Researcher: The target is human riboflavin kinase: MRHLPYFCRGQVVRGFGRGSKQLGIPTANFPEQVVDNLPADISTGIYYGWASVGSGDVHKMVVSIGWNPYYKNTKKSMETHIMHTFKEDFYGEILNVAIVGYLRPEKNFDSLESLISAIQGDIEEAKKRLELPEHLKIKEDNFFQVSKSKIMNGH

The starting design is a 93-residue minibinder: MSEEDKKVKKELEKLANKMIKLYKEIKAGKGDIKKKYKELRKNIKKFVKILKENGYDDLVKIIMKSGSDEEEERLKAQGLMAYELFVYVIKKQ

The predicted pose of the binder on its target:
């Protein structure tokens, strides 16, 4: 993908959804403004990359970029699953995301079993691909380092 | 669990049970199939509305993306998905 890696950050505006949390795949949401600013040539689909919360550690993640059915498919949606178990919800924290690769198009599913199987497969494939040297170097990118540094605030 | 939460869960259960019954009857070719699809659509809409009002927006997206663009296949998939999400996610809370 010519436009990857793509970096974005924003304040988490909603906590985990009740359903995705119970399914064991909690997702975090960016402000609508952050999602609206996605480049037009980042198509819908399942992507993988790196994420951190505030000044915390950088973790593997998958993100689903799709059309939001609440807006008659005129607005994109972005749902990020960080591969780390947080002790508590991080509503109001800054979410830092680097999208580094594309896994697949979105799929429609006829059963809950097939949906969960696909998501688990995405997680396993993302974990594998994120061990590639070109993706590991993005984990150490200055983007994540400045979120941890007071020099970022020093102007 | 609050009394309001118990009431919501009971209404979702009633709708989920209707949807799986309609799904099975449609699959078996039993009775007036077009009428059963109409009723299935009505129950899916009610179920989704309650989910939106109760913090289950993520499950609504799963249901709405189930099946294909063909309406009858979509309604069957959505009804089955809604029932499964009730049984394996909502009921267990």
């Amino acid at each position: 993908m010519r436009h990857l890696p793509y970096f974005c950050r924003g304040q988490v505006v909603r906590g985990f959804g009740r359903g995705s949390k119970q399914l064991g795949i909690p997702t975090a949401n960016f402000p609508e403004q952050v999602v609206d600013n996605l480049p037009a040539d980042i198509s819908t689909g399942i992507y993988y990359g790196w994420a951190s919360v505030g000044s915390g550690d950088v973790h593997k993640m998958v993100v689903s970029i799709g059309w939001n059915p609440y807006y008659k498919n005129t607005k994109k949606s972005m749902e990020t699953h960080i591969m780390h178990t947080f002790k508590e919800d991080f509503y109001g924290e800054i979410l830092n995301v680097a999208i580094v690769g594309y896994l697949r198009p979105e799929k429609n599913f006829d059963s809950l079993e097939s949906l969960i199987s696909a998501i688990q497969g995405d997680i396993e494939e993302a974990k594998k691909r994120l061990e590639l040297p070109e993706h590991l170097k993005i984990k150490e990118d200055n983007f994540f380092q400045v979120s941890k540094s007071k020099i970022m605030n020093g102007h | 669990m609050s009394e309001e939460d118990k009431k919501v869960k009971k209404e979702l259960e009633k709708l989920a049970n209707k949807m799986i019954k309609l799904y099975k009857e449609i699959k078996a070719g039993k009775g007036d199939i077009k009428k059963k699809y109409k009723e299935l659509r009505k129950n899916i809409k009610k179920f989704v509305k309650i989910l939106k009002e109760n913090g289950y927006d993520d499950l609504v997206k799963i249901i709405m993306k189930s099946g294909s663009d063909e309406e009858e296949e979509r309604l069957k998939a959505q009804g089955l998905m809604a029932y499964e999400l009730f049984v394996y996610v909502i009921k267990k809370q």

How does it sit?

Modeller: All structures and binding effects here are computed predictions, not laboratory measurements. On binder helix 3, Asp58 hydrogen-bonds to target Gly19 and Ser20, while Val60, Lys61 and Met64 cover the target's Pro69–Tyr70 loop. On helix 4, Met81, Glu84, Leu85 and Tyr88 surround target Leu112. This design is the first incumbent, the running best from which each mutant is made and against which it is judged.

Researcher: What does p.Asp5Glu do?

Modeller: Predicted binding is about the same. The longer helix 1 side chain forms a salt bridge with target Arg18, but binder Gly67 and Gln93 lose hydrogen bonds to the target backbone. The incumbent stays.

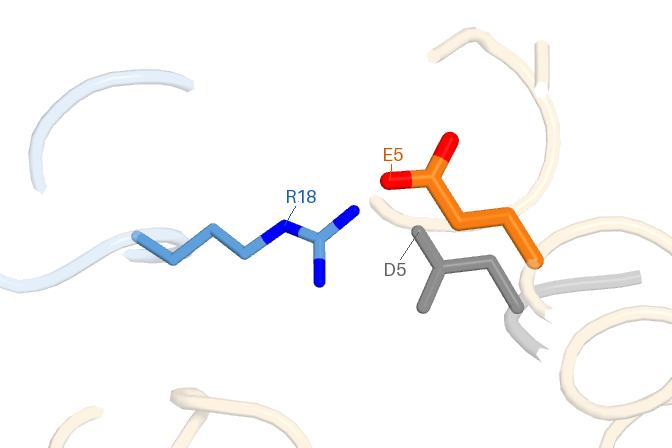
The p.Asp5Glu site beside target Arg18, with the old side chain gray, the new one orange and target residues blue. Here and below, any dashes link polar atoms that lie close in one sampled model; a bond that most other predictions lack is treated as absent in the text.

Researcher: And p.Lys61Thr?

Modeller: It is expected to bind about as well, and is not kept. Threonine gives up lysine's contact with target Pro69 and salt bridge to target Glu79, so these seem dispensable, or offset by new contacts elsewhere.

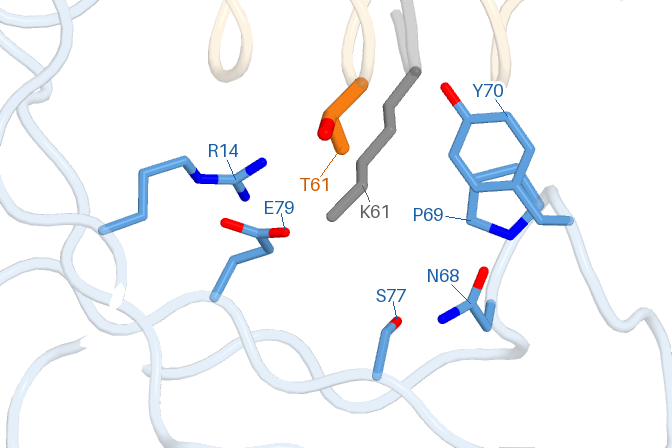
The p.Lys61Thr site with target Arg14, Pro69 and Glu79.

Researcher: What about p.Lys65Arg/p.Leu80Lys?

Modeller: This mutant is predicted to bind more tightly and becomes the incumbent. On helix 3, Lys65 pairs with target Glu106; arginine instead pairs with target Glu79 and hydrogen-bonds to Ser77 and the Trp67 backbone, as its broad guanidinium group allows. Lys80, on helix 4, grazes target Asp110 and Ser111, where positive charge may suit. Either mutation could be responsible.

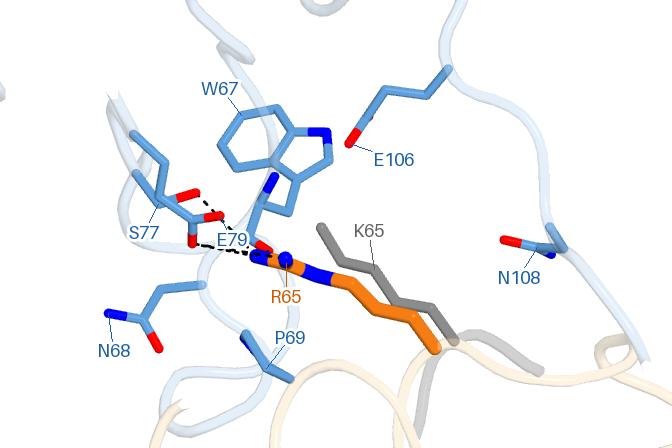
The p.Lys65Arg site with target Trp67, Ser77, Glu79 and Glu106.

Researcher: How does p.Asp5Glu/p.Lys80Leu/p.Met81Leu fare?

Modeller: Predicted binding is far weaker, so it is dropped. Glu5 only skims target Arg18, Leu80 removes the charge near target Asp110, and branched Leu81 keeps methionine's contact with target Leu112 but not Ser111. Binder Arg65 also loses its salt bridge. The helix 4 mutations are plausible causes, though neither is isolated.

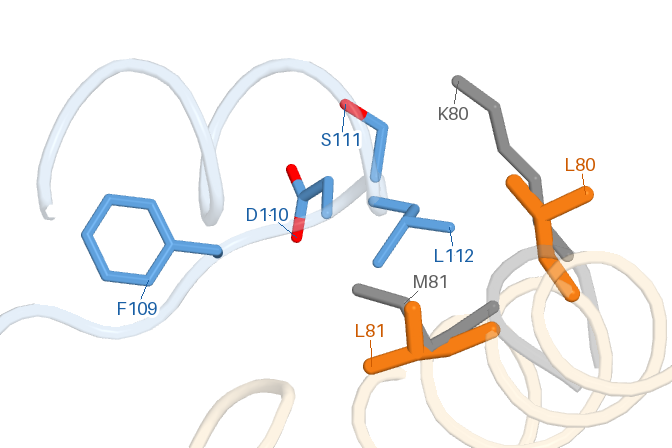
The p.Lys80Leu/p.Met81Leu sites with target Asp110, Ser111 and Leu112.

Researcher: What happens with p.Lys61Arg?

Modeller: There is no clear predicted change, and lysine stays. Arginine keeps the same partners, target Pro69 and Glu79, with the same charge.

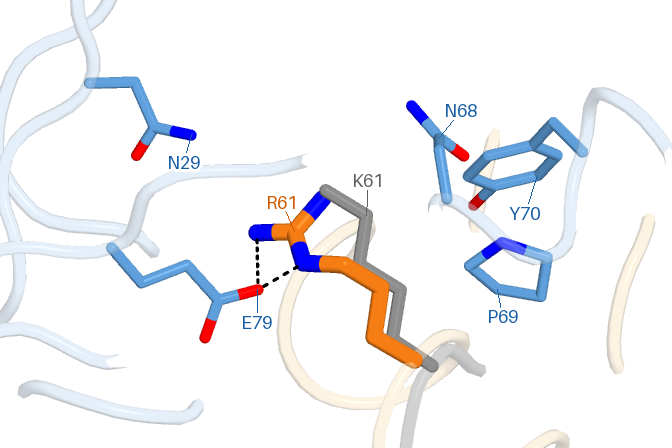
The p.Lys61Arg site with target Pro69, Tyr70 and Glu79.

Researcher: And p.Tyr56Asp/p.Val89Leu?

Modeller: By the model it is about as likely to bind, so the incumbent holds. Loop residue 56 trades packing against target Arg18 for a salt bridge. On helix 4, Leu89 adds target Gly19 to valine's contacts with Gln22 and Leu23, while binder Asp58 loses hold of that glycine. These changes may cancel.

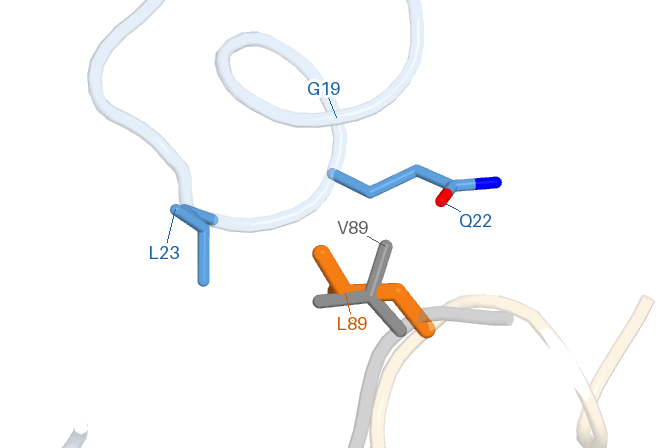
The p.Val89Leu site with target Gly19, Gln22 and Leu23.

Researcher: What of p.Arg65Thr/p.Ser68Gln/p.Leu85Val?

Modeller: It is expected to be a weaker binder and is set aside. Thr65 rests against target Pro69, without arginine's bonds to Trp67, Ser77 and Glu79. Loop residue 68 still only brushes target Asn108, and the smaller Val85 still meets target Leu112. Losing the polar network is a likely cause, though the other mutations may contribute.

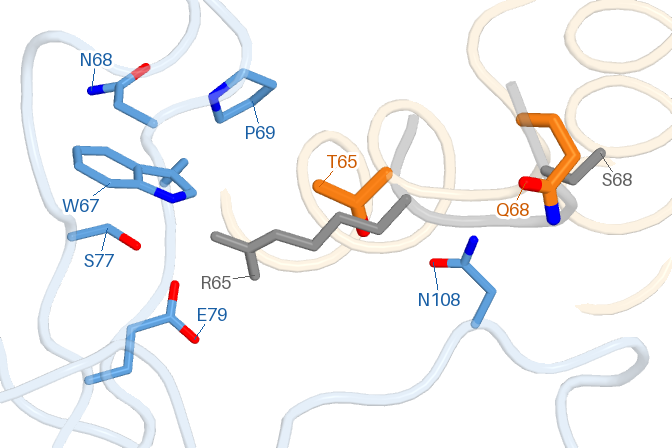
The p.Arg65Thr/p.Ser68Gln sites with target Trp67, Pro69, Ser77, Glu79 and Asn108.

Researcher: How about p.Val60Leu/p.Glu84Tyr?

Modeller: That is a predicted loss, and neither is kept. Residue 60 contacts target Tyr70 either way. Glu84 lies against target Leu112 and hydrogen-bonds to its backbone, whereas tyrosine finds no lasting contact. A carboxylate probably suits that backbone amide better, though Leu60 may share the blame.

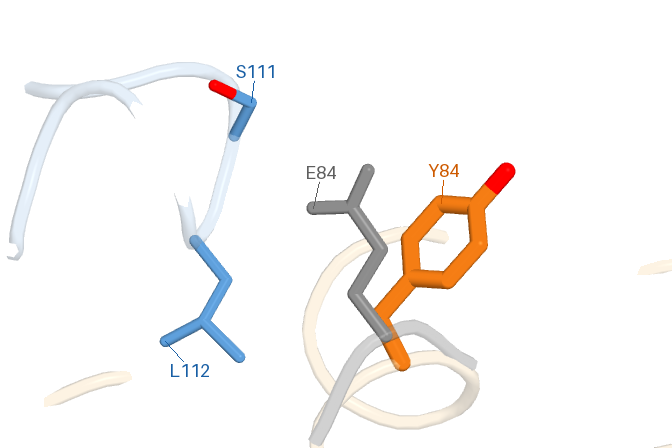
The p.Glu84Tyr site with target Ser111 and Leu112.

Researcher: And p.Leu85Met?

Modeller: Predicted binding is essentially unchanged, so leucine remains. Both side chains nestle against target Leu112, suggesting that either hydrophobic shape fits.

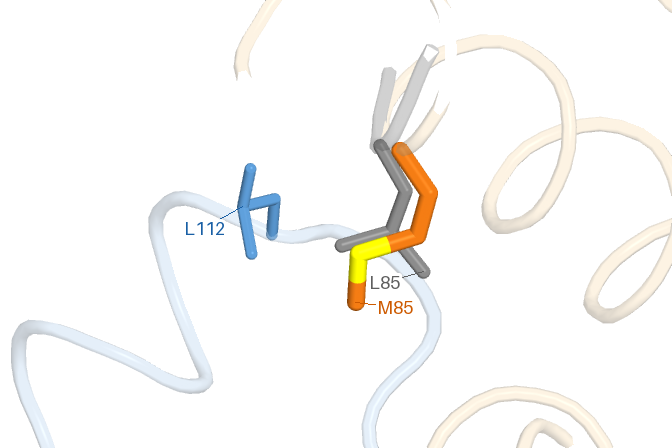
The p.Leu85Met site with target Leu112.

Researcher: What does p.Gly55Asp/p.Lys61Arg/p.Glu73Lys do?

Modeller: Predicted binding is stronger, making this the incumbent. In the loop, Asp55 lies against target Arg18, replacing glycine's backbone hydrogen bond. Arg61 keeps its salt bridge and adds contact with target Tyr70. On helix 4, Lys73 has no stable partner but removes a negative charge near target Asp110. Since p.Lys61Arg alone is neutral, better charge matching at 55 or 73 may explain the gain.

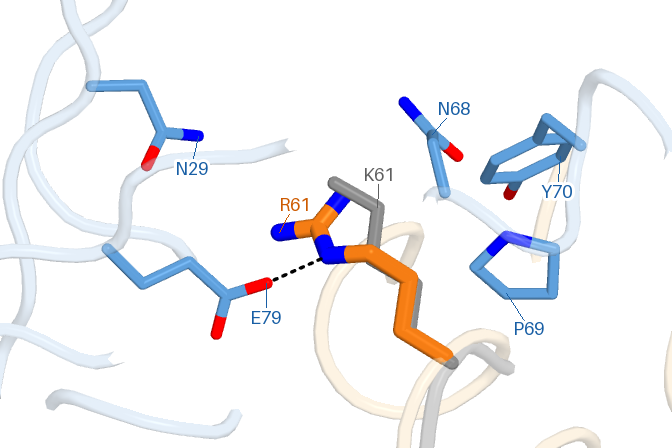
The p.Lys61Arg site with target Asn29, Pro69, Tyr70 and Glu79.

Researcher: What about p.Arg61Ala/p.Arg65Trp/p.Ser66Gly?

Modeller: The model makes it far less likely to bind, and it is discarded. The binder cannot be placed reliably, so there are no new contacts to interpret. Both arginines that pair with target Glu79 are gone, which may matter, as might tryptophan's bulk or glycine's flexibility in the loop.

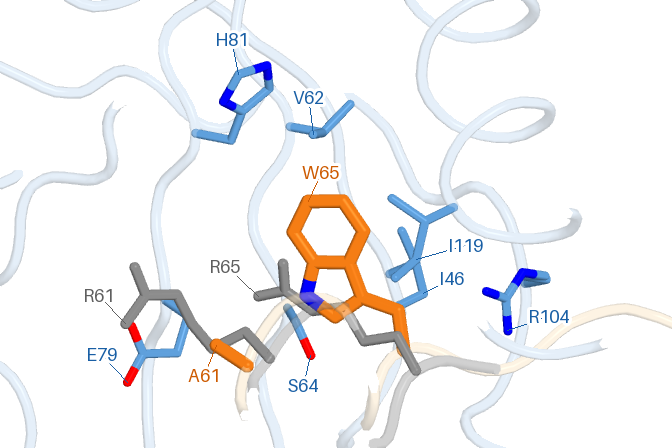
The p.Arg61Ala/p.Arg65Trp sites, with the old binder laid onto the new pose, near target Glu79, His81 and Arg104.

Researcher: And p.Lys80Ala?

Modeller: It is predicted to bind more weakly, so Lys80 stays. Alanine loses lysine's glancing contact with target Asp110 and Ser111, and binder Met81 slips off that serine. Lysine may help through longer-range attraction to the aspartate, which neither alanine nor leucine offers.

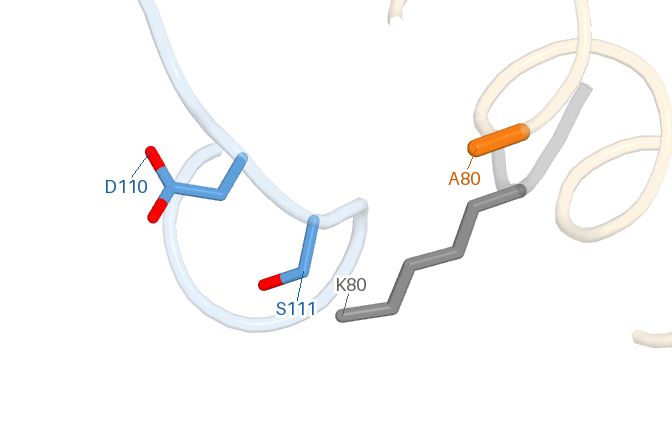
The p.Lys80Ala site with target Asp110 and Ser111.

Researcher: How does p.Ser68Gly fare?

Modeller: Expected binding is similar, and serine is retained. Either residue only grazes target Asn108. Binder Arg65 loses its bridge to target Glu79 without evident cost, perhaps offset by new contacts elsewhere.

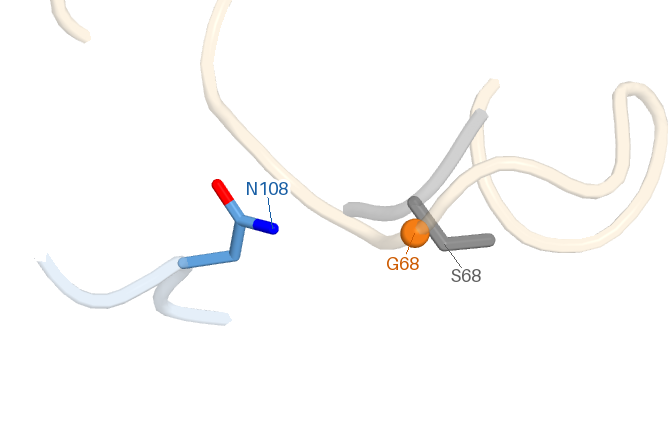
The p.Ser68Gly site with target Asn108.

Researcher: What happens with p.Asp58Asn?

Modeller: The predicted loss is large, and the incumbent stands. Asp58 hydrogen-bonds to the backbone of target Gly19 and Ser20 and to the Ser20 side chain; with asparagine, no trustworthy binding position emerges. The two are similar in size, so the site probably needs a carboxylate, which suits the exposed amides at the start of a target helix.

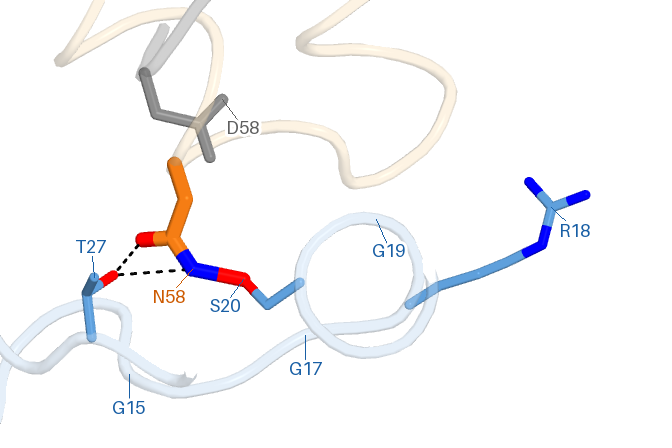
The p.Asp58Asn site with target Gly17, Arg18, Gly19 and Ser20.

Researcher: And p.Arg61Ser?

Modeller: Predicted binding holds level, and arginine stays. Serine hydrogen-bonds to target Glu79, giving up the salt bridge and the contacts with target Pro69 and Tyr70. Binder Arg65 loses its bridge too, so charge pairing here appears not to be essential.

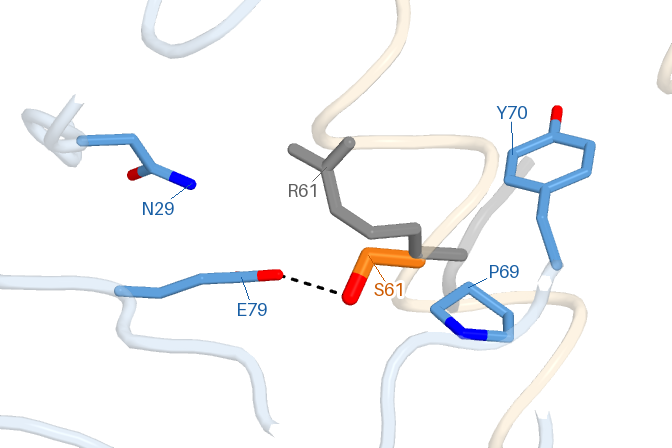
The p.Arg61Ser site with target Pro69, Tyr70 and Glu79.

Researcher: What of p.Asp5Glu/p.Glu25Asp?

Modeller: Neither gain nor loss is predicted, so neither is adopted. Residue 5 loses its faint contact with target Arg18, and residue 25 has no settled partner before or after. Helix 1 seems peripheral.

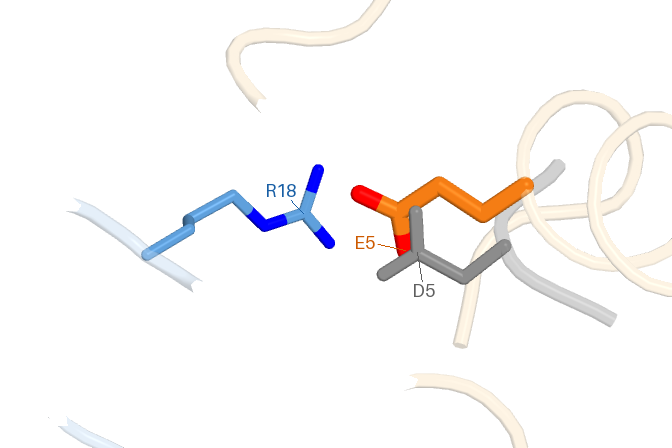
The p.Asp5Glu site with target Arg18.

Researcher: How about p.Ser66Ala?

Modeller: It brings a slight predicted gain and becomes the incumbent. Both residues only skim target Phe109, so direct contact does not explain it. Binder Ala77 now meets target Asp110, and binder Leu85 reaches target Leu23, perhaps through a small settling of helix 4.

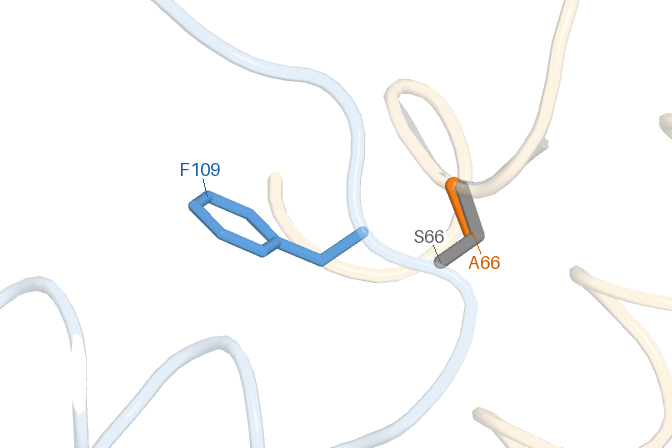
The p.Ser66Ala site with target Phe109.

Researcher: Which design is best overall?

Modeller: The one carrying p.Gly55Asp/p.Lys61Arg/p.Lys65Arg/p.Ser66Ala/p.Glu73Lys/p.Leu80Lys: MSEEDKKVKKELEKLANKMIKLYKEIKAGKGDIKKKYKELRKNIKKFVKILKENDYDDLVRIIMRAGSDEEEKRLKAQGKMAYELFVYVIKKQ

It is expected to be a far stronger binder than the starting design. Its interface is confidently modelled, with binder Asp55 forming a salt bridge to target Arg14.

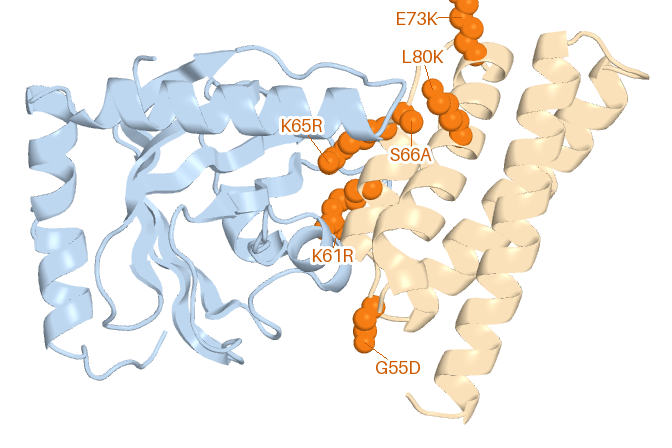
The whole final complex, target pale blue and binder pale orange, with side chains that differ from the start as orange spheres.

Researcher: So what does this target want from a binder?

Modeller: The predictions most clearly favor aspartate at binder position 58, facing target Gly19 and Ser20. They also favor hydrophobic side chains around target Leu112, here Met81, Leu85 and Tyr88, with Glu84 bonding to its backbone, and Arg65 reaching target Trp67, Ser77 and Glu79. Support for 65, 81 and 84 comes from combined mutations, and for 88 from contacts alone.

Charge matching appears useful: Lys80 and probably no acid at 73 near target Asp110, and perhaps Asp55 near target Arg14 and Arg18. Alanine is slightly preferred to serine at 66, while 61 accepts basic or small polar residues. The predictions argue against neutralizing Asp58 or trimming Lys80 to alanine and, less certainly, against replacing Arg65, Met81 or Glu84.